# Nanobody mutations at the interface with a Burkholderiaceae DUF1223 protein

The target is a DUF1223 domain-containing protein from Burkholderiaceae.

Target sequence: MRPSSASALFAICISLCAASANAASGNTCSASSPAHRAALVELYTSEGCNSCPPADNWLGALDHARRTDTIVPLALHVDYWDNRAWKDRFAQAAFTTRQQQLTSAGSGHVVYTPEIFVGGKELRDWSSDASFESRIKQLNSETPLADIHIDGHPSAPGHIAFNASFTARKNLPDDVVAYAAVYENQLVSAVNGGENNGATLHHDRVVRQWIGPIRLTEGRAQLSGDYASDAMRFGVVAFVERGTNGEVLQVAELASCGG

Starting nanobody, numbered sequentially rather than by an antibody scheme: EVQLVESGGGLVQAGGFLRLSCELRGSTISNYVMAWFRQAPGKEREFVAGMNPLKQYAEFVKGRFTISRDNAKSTVYLQMSSLKPEDTAIYFCARGDSSGDPGYPDDLAYWGRGTQVTVSS

Folding the sequences together gives this model.
Amino acid sequence: MRPSSASALFAICISLCAASANAASGNTCSASSPAHRAALVELYTSEGCNSCPPADNWLGALDHARRTDTIVPLALHVDYWDNRAWKDRFAQAAFTTRQQQLTSAGSGHVVYTPEIFVGGKELRDWSSDASFESRIKQLNSETPLADIHIDGHPSAPGHIAFNASFTARKNLPDDVVAYAAVYENQLVSAVNGGENNGATLHHDRVVRQWIGPIRLTEGRAQLSGDYASDAMRFGVVAFVERGTNGEVLQVAELASCGG
Amino acid sequence: EVQLVESGGGLVQAGGFLRLSCELRGSTISNYVMAWFRQAPGKEREFVAGMNPLKQYAEFVKGRFTISRDNAKSTVYLQMSSLKPEDTAIYFCARGDSSGDPGYPDDLAYWGRGTQVTVSS
């Protein structure tokens, strides 16, 4: 019946506009970066790494307990543990490349798993509550150099299209780049090969799409993408960092978009 | 009783080649971080190459040294080419678990006794 409502093109405007106006209001989602510098927490991990599950569980617990405007966690699966016995379906070569870039910009010389970066800087003692909270407090006390806004809206049946807008606040360095990531929650893998053979692994915040980098031009940038409309599973993170050293200057997250 | 036994060191002229071997006894090399370090007289041990399973190199040997492995022999190799007098050192093989940073000595639980490499000018 309702598909012919597109055919009620002149009379359905009110009913469609009421549903679309309410649907545009009710289906449109947005988020803005906070007034303080939020902490991006990046876990580099793999289903093929037998020392990684405790870090995976830590990130999941952090996500459940986190302060939504202070900490933004993501899990990035690297590809260098993949072999014929087990292939991590979440692994992307781009995450190995990013891990290498962050490591070379810092004091480290090699990549490993599990490895955690907070604000683009490695935190070797991530499992120490005192060390972790100290780093978060330090970042959250700082004024961000950019503002980030994310809009989401329906695009196709079962999908959300998003736009991430990045705006420099002041004297932004000329090496700043922007990224967006689509993450997925509530993932379960029954591992039947490799080092974790026989384990049931649970993952949250796993990056499924990686978008960017793009430079800010005249203090502005935009990134866009599309993802499945399942607010319990998917969300978007957008952030900016210094291209030369990987320092994350601000983060925003659009969670619970869609239905 | 995991043991790492290095071999293949020796005296070589500048510009020469050597292949170091590290045999792992009492275990396998599969699923472990393997690394080569070196220590020149009067200096601290320094990272040379690592494998986890990604092959990684210190900047001062990039393009000249290659790490590799032979799982059937439980052996890790360091192929050294274009050797320089400053490469003169004792070379150590080390192993850590998969959670370790191969560039951080405290993460490597097992060490060989080393093999001497001497590069004459």

All structures and binding changes are computed by a model that assesses predicted interfaces; none is measured.

## Round 1: serine 98 to arginine, glycine 103 to glutamate

In the starting binder, the first reference, CDR3 residue Ser98 hydrogen-bonds to target Asn50 and Ser51, while Gly103 grazes target Val110. Predictions suggest these mutations may render the binder far less potent at binding than the reference. No reliable pose emerges. Arginine may be too long for the serine's site, or replacing glycine may restrict the loop.

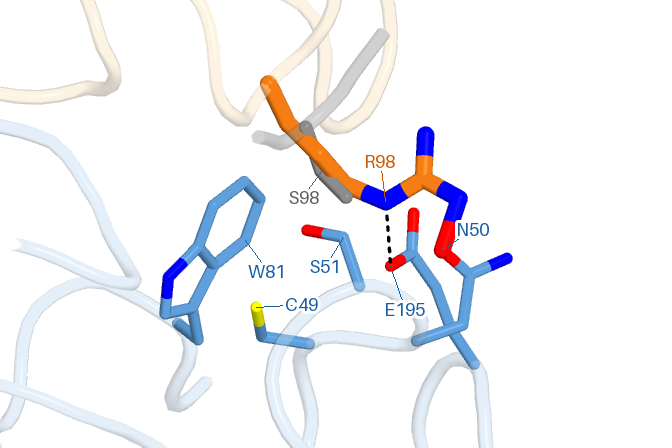
Serine 98 to arginine near target Asn50 and Ser51, with the old side chain gray, the new one orange and target residues blue. Here and below, any dashes link polar atoms that lie close in one sampled model; the discussion ignores those that don't recur across predictions.

## Round 2: proline 53 to tyrosine, serine 99 to tyrosine

Binder Pro53, in CDR2, rests against target Tyr80 and Trp81, and the backbone of CDR3 Ser99 hydrogen-bonds to target Ser51. The double mutant is expected to bind far less avidly than the reference. Its placement is uncertain, but two added aromatic rings could crowd the interface.

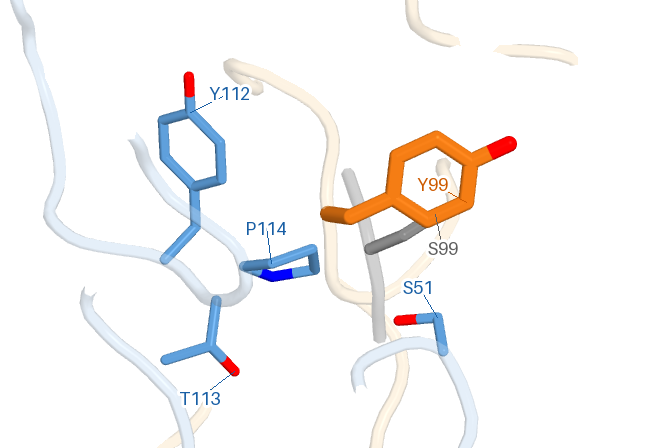
Serine 99 to tyrosine near target Ser51 and Tyr112.

## Round 3: leucine 54 to proline, serine 98 to aspartate, aspartate 107 to tyrosine

Besides the hydrogen-bonding Ser98, this round changes binder Leu54, which lies against target Tyr80, and binder Asp107, which forms a salt bridge with target Arg124. In the model, this form performs far worse than the reference. Its contacts are unresolved, although tyrosine cannot keep the charge pair and proline may distort CDR2.

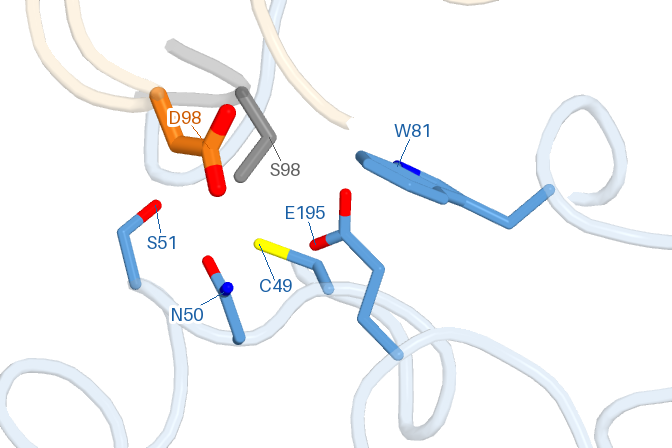
Serine 98 to aspartate near target Asn50, Ser51 and Glu195.

## Round 4: leucine 54 to isoleucine, glutamine 56 to leucine

In CDR2, Leu54 contacts target Tyr80, while Gln56 contacts target Val110 and Val111 and hydrogen-bonds to the latter's backbone. In silico, the variant's affinity declines sharply relative to the reference. No dependable pose is found. A leucine side chain cannot supply glutamine's hydrogen bond, which may contribute.

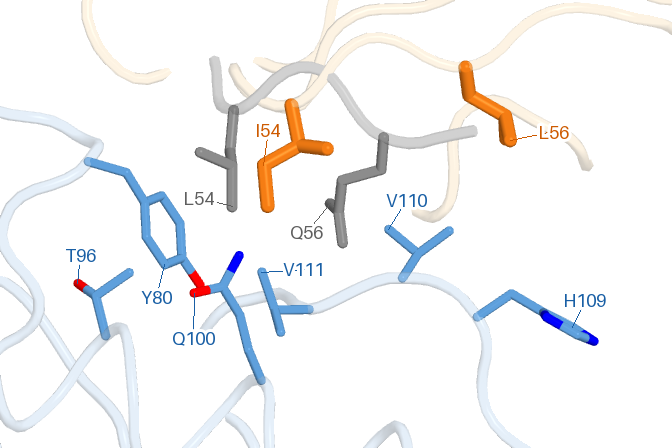
Leucine 54 to isoleucine and glutamine 56 to leucine near target Tyr80, Val110 and Val111.

## Round 5: leucine 54 to isoleucine, serine 98 to isoleucine

Binder Leu54 meets target Tyr80, and binder Ser98 bonds to target Asn50 and Ser51. With isoleucine at both positions, predicted affinity falls far below the reference. The binding geometry is unclear. Isoleucine lacks serine's hydroxyl and branches closer to the backbone than leucine, so either site could suffer.

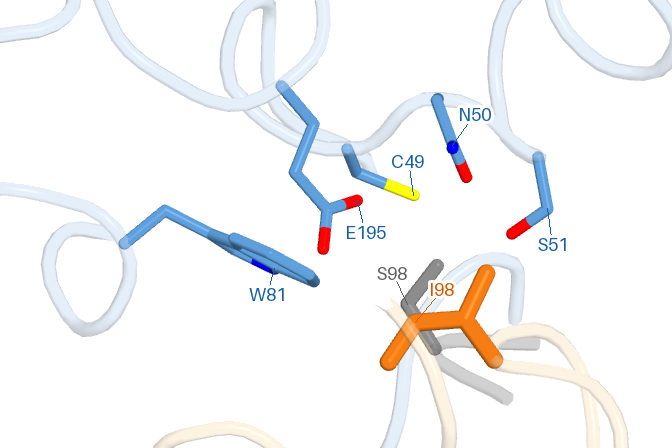
Serine 98 to isoleucine near target Asn50 and Ser51.

## Round 6: serine 98 to aspartate, aspartate 107 to histidine

Both original CDR3 residues make polar contacts, Ser98 with target Asn50 and Ser51, and Asp107 with target Arg124. Computationally, the mutant binds unfavorably compared with the reference. It cannot be placed reliably, but a mostly neutral histidine would be a poorer partner for arginine.

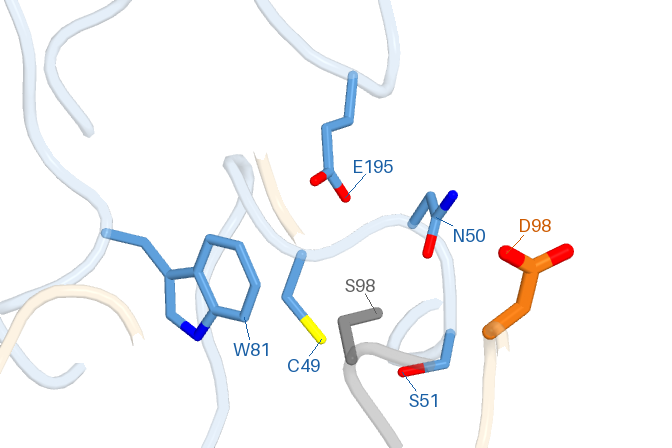
Serine 98 to aspartate, overlaid on the reference pose near target Asn50 and Ser51.

## Round 7: leucine 54 to valine, serine 98 to asparagine

These mutations shorten the binder side chain on target Tyr80 and enlarge the one bonded to target Asn50 and Ser51. They are predicted to leave the binder far less potent at binding than the reference. No trustworthy pose results. Both keep their chemical class, so shape may matter at one or both sites.

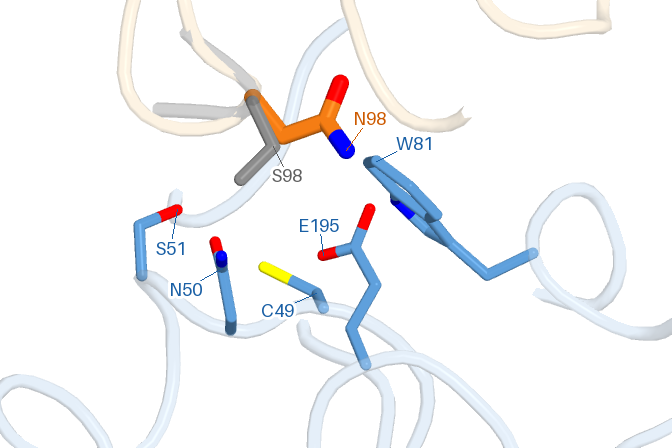
Serine 98 to asparagine, overlaid on the reference pose near target Asn50 and Ser51.

## Round 8: leucine 54 to histidine, tyrosine 104 to serine

Binder Leu54 touches target Tyr80, and CDR3 Tyr104 leans on target Arg124. By the model, this variant should bind far less avidly than the reference. Its pose is undetermined, though a more polar residue at 54 and a missing ring at 104 could each weaken packing.

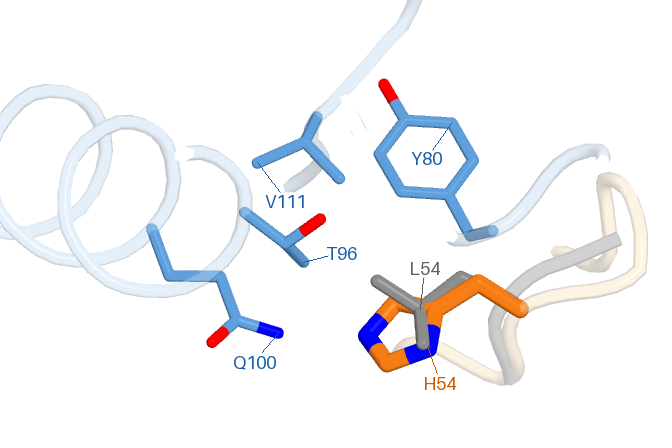
Leucine 54 to histidine near target Tyr80 and Val111.

## Round 9: proline 102 to alanine, aspartate 107 to glutamate

In CDR3, Pro102 sits against target Val110 and Asp107 pairs with target Arg124. This form is predicted to perform far better than the reference and replaces it.

Ala102 and Glu107 keep both interactions. Elsewhere, binder Phe47 gains contact with target His109, binder Gln56 bonds to that residue's backbone, and binder Leu54 reaches target Gln100. Binder Asn31, Ser98 and Asp101 lose their respective interactions with target Glu195, Asn50 and Arg124. A less rigid loop or a longer acid may let the binder settle differently, but their effects cannot be separated.

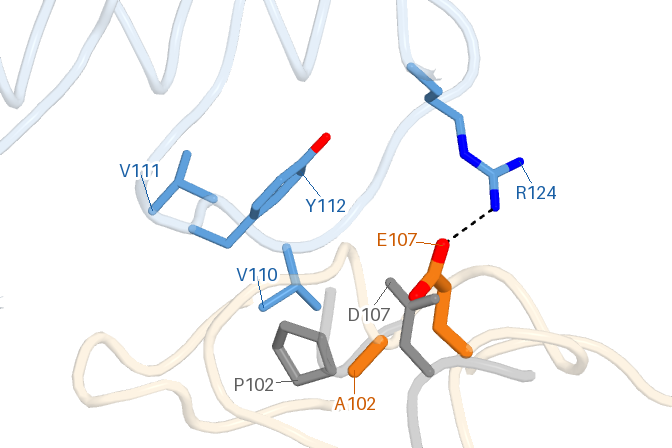
Proline 102 to alanine and aspartate 107 to glutamate near target Val110 and Arg124.

## Round 10: asparagine 31 to tyrosine, glycine 103 to arginine, tyrosine 104 to lysine

CDR1 Asn31 brushes target Glu195, and binder Gly103 brushes target His109 and Val110. Binder Tyr104 hydrogen-bonds to target Ser107 and contacts target Arg124. With these mutations, affinity is expected to drop steeply from the reference. No credible pose emerges, but added positive charge near target Arg124 may be repelled.

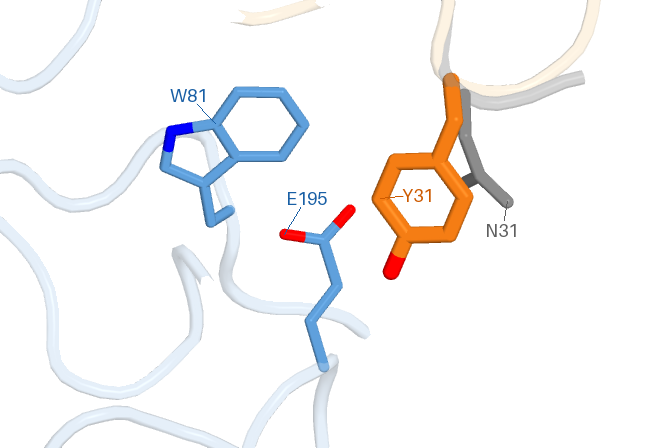
Asparagine 31 to tyrosine, overlaid on the reference pose near target Trp81 and Glu195.

## Round 11: asparagine 52 to aspartate, serine 99 to threonine, glycine 103 to valine

CDR2 Asn52 hydrogen-bonds to the target Val111 backbone. Binder Ser99 skims target Ser51 and Tyr112 through Pro114, and binder Gly103 skims target His109 and Val110. Computed binding compares very unfavorably with the reference. The contacts are uncertain; a partly buried charge or branched side chains in CDR3 could be responsible.

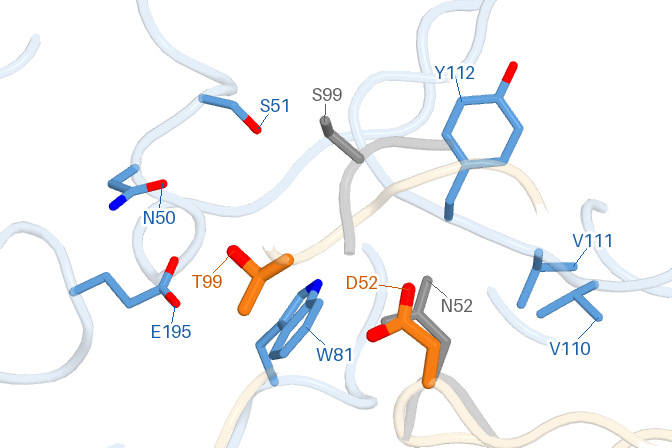
Serine 99 to threonine and asparagine 52 to aspartate, overlaid on the reference pose near target Ser51 and Val111.

## Round 12: valine 33 to threonine, proline 53 to lysine, aspartate 101 to serine

CDR1 Val33 grazes target Val110, and binder Pro53 contacts target Tyr80 and Trp81. Binder Asp101 touches target Tyr112 and bonds to the target backbone at His109 and Val110, but lies near the like-charged target Glu122. Modelling suggests the mutations may render the binder more potent at binding, and it becomes the reference.

Thr33 sits against target Val110, Lys53 retains both aromatic contacts, and Ser101 makes only light contact. Binder Asp97 gains a salt bridge with target Arg124, while binder Asn52 trades its hydrogen bond for contact with target Tyr112. Relief of charge repulsion may contribute, although no mutation is isolated.

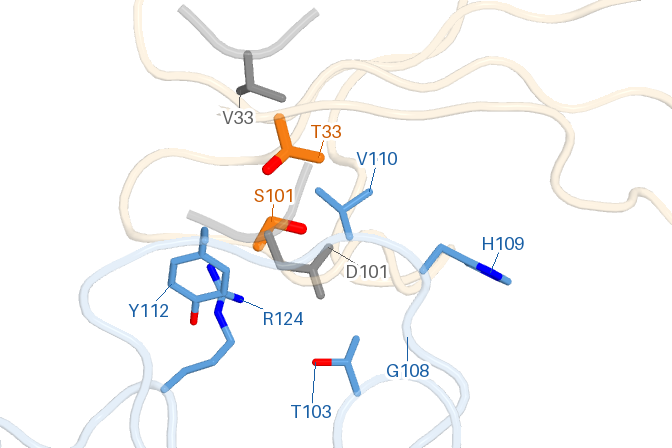
Aspartate 101 to serine and valine 33 to threonine near target Val110, Tyr112 and Arg124.

## Round 13: serine 99 to proline, glycine 100 to isoleucine

Binder Ser99 just reaches target Arg124, to which the binder Gly100 backbone hydrogen-bonds. The mutant is expected to bind far less avidly than the reference. Pro99 makes no stable contact, and Ile100 meets target Tyr112 instead of Arg124. The binder's Asp97 salt bridge also disappears, suggesting that a stiffer loop engages the arginine poorly.

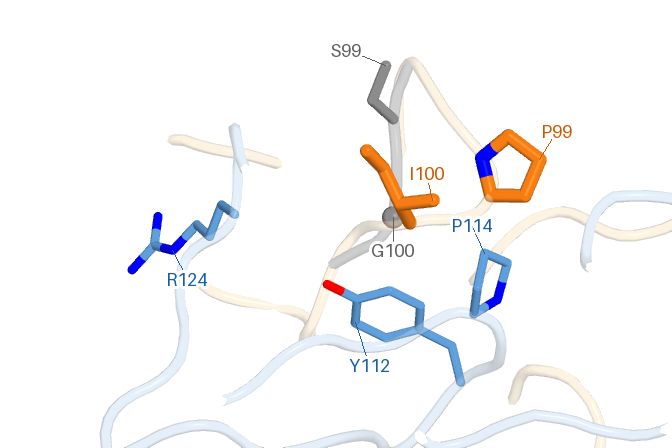
Glycine 100 to isoleucine and serine 99 to proline near target Tyr112 and Arg124.

## Round 14: leucine 54 to threonine, serine 101 to tyrosine

Binder Leu54 contacts target Tyr80 and Val111, while binder Ser101 skims target Val110, Tyr112 and Arg124. In the model, this form performs far worse than the reference. It has no reliable pose. Threonine may cover the hydrophobic patch poorly, or tyrosine may crowd CDR3.

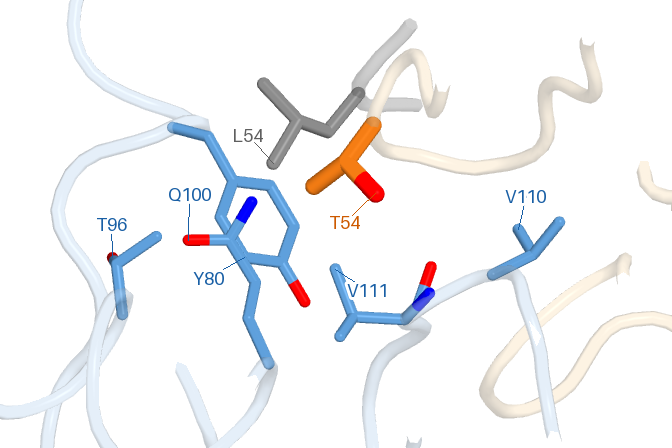
Leucine 54 to threonine, overlaid on the reference pose near target Tyr80 and Val111.

## Round 15: serine 101 to phenylalanine, tyrosine 104 to glutamine

Binder Ser101 makes only glancing contacts, whereas binder Tyr104 lies along target Gly106, Ser107 and Gly108. In silico, affinity declines sharply relative to the reference. Phe101 presses against target Arg124, the bond from binder Gly100 is lost, and Gln104 only grazes target Ser107 and Gly108. A disturbed arginine site or the missing tyrosine ring could explain the decline.

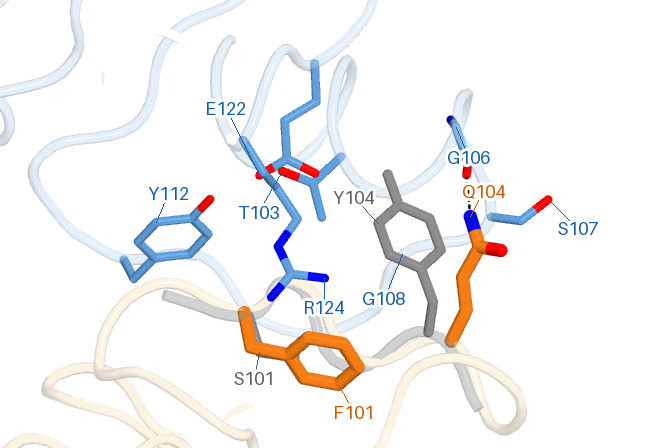
Tyrosine 104 to glutamine and serine 101 to phenylalanine near target Ser107, Gly108 and Arg124.

## Round 16: asparagine 52 to methionine, aspartate 106 to glutamate

Binder Asn52 contacts target Tyr112, and CDR3 Asp106 has no persistent target contact. With these mutations, affinity is predicted to increase, and the variant becomes the reference.

Met52 spans target Trp81, Tyr112 and Thr113. Binder Asn31 gains a hydrogen bond to target Asn50, and binder Tyr104 one to the target Gly108 backbone. Flexible, nonpolar methionine plausibly suits the aromatic patch. Binder Glu106 makes no lasting contact, though an indirect contribution remains possible.

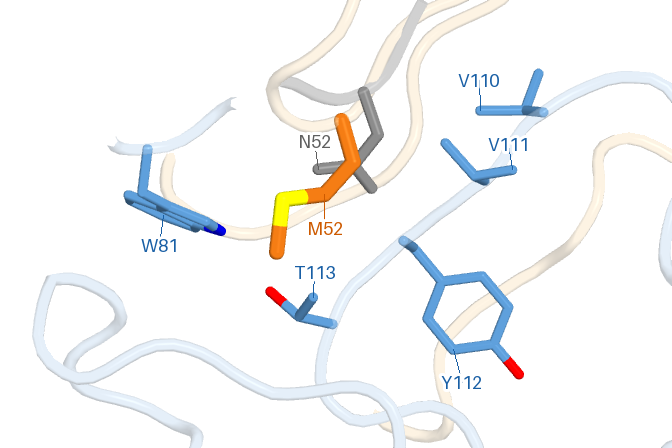
Asparagine 52 to methionine near target Trp81, Tyr112 and Thr113.

## Round 17: leucine 54 to lysine, glycine 100 to tyrosine

Binder Leu54 rests on target Tyr80 and Val111, and the binder Gly100 backbone bonds to target Arg124. Computationally, the mutant binds very unfavorably compared with the reference. Those interactions persist, with Lys54 adding target Thr96 and Gln100, and Tyr100 adding target Tyr112 and Pro114. Only the contact between binder Met52 and target Thr113 is lost, so the contacts do not explain so large a decline.

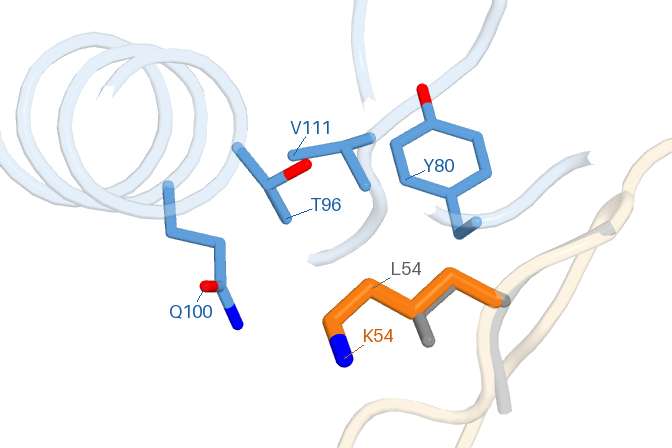
Leucine 54 to lysine near target Tyr80, Thr96, Gln100 and Val111.

## What the predictions favor

The best design carries the mutations of rounds 9, 12 and 16. It has a confidently modelled interface and is predicted to bind far better than the start.

Final sequence: EVQLVESGGGLVQAGGFLRLSCELRGSTISNYTMAWFRQAPGKEREFVAGMMKLKQYAEFVKGRFTISRDNAKSTVYLQMSSLKPEDTAIYFCARGDSSGSAGYPEELAYWGRGTQVTVSS

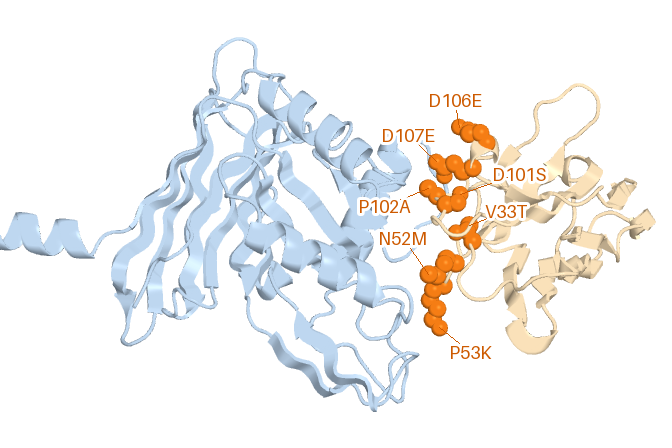
The final complex, with the target pale blue, the binder pale orange and side chains that differ from the start as orange spheres.

The predictions favor nonpolar packing from CDR2: Met52 against target Trp81 and Tyr112, lysine or proline at 53 against target Tyr80 and Trp81, and Leu54 against target Tyr80 and Val111. Along target His109 to Val111, binder Thr33 and framework Phe47 supply packing, while the binder's polar Gln56 and the backbone of its small Ala102 hydrogen-bond to the target backbone.

In CDR3, they favor acids at 97 and 107 and glycine at 100 around target Arg124, a small neutral residue at 101, and tyrosine at 104 along target Gly106 to Gly108.

They disfavor variants that replace binder Leu54 or Tyr104, remove the acid at 107, enlarge positions 98 to 100 or 103, or put an aromatic ring at 101. Every round combines mutations, so these preferences are inferences about individual positions.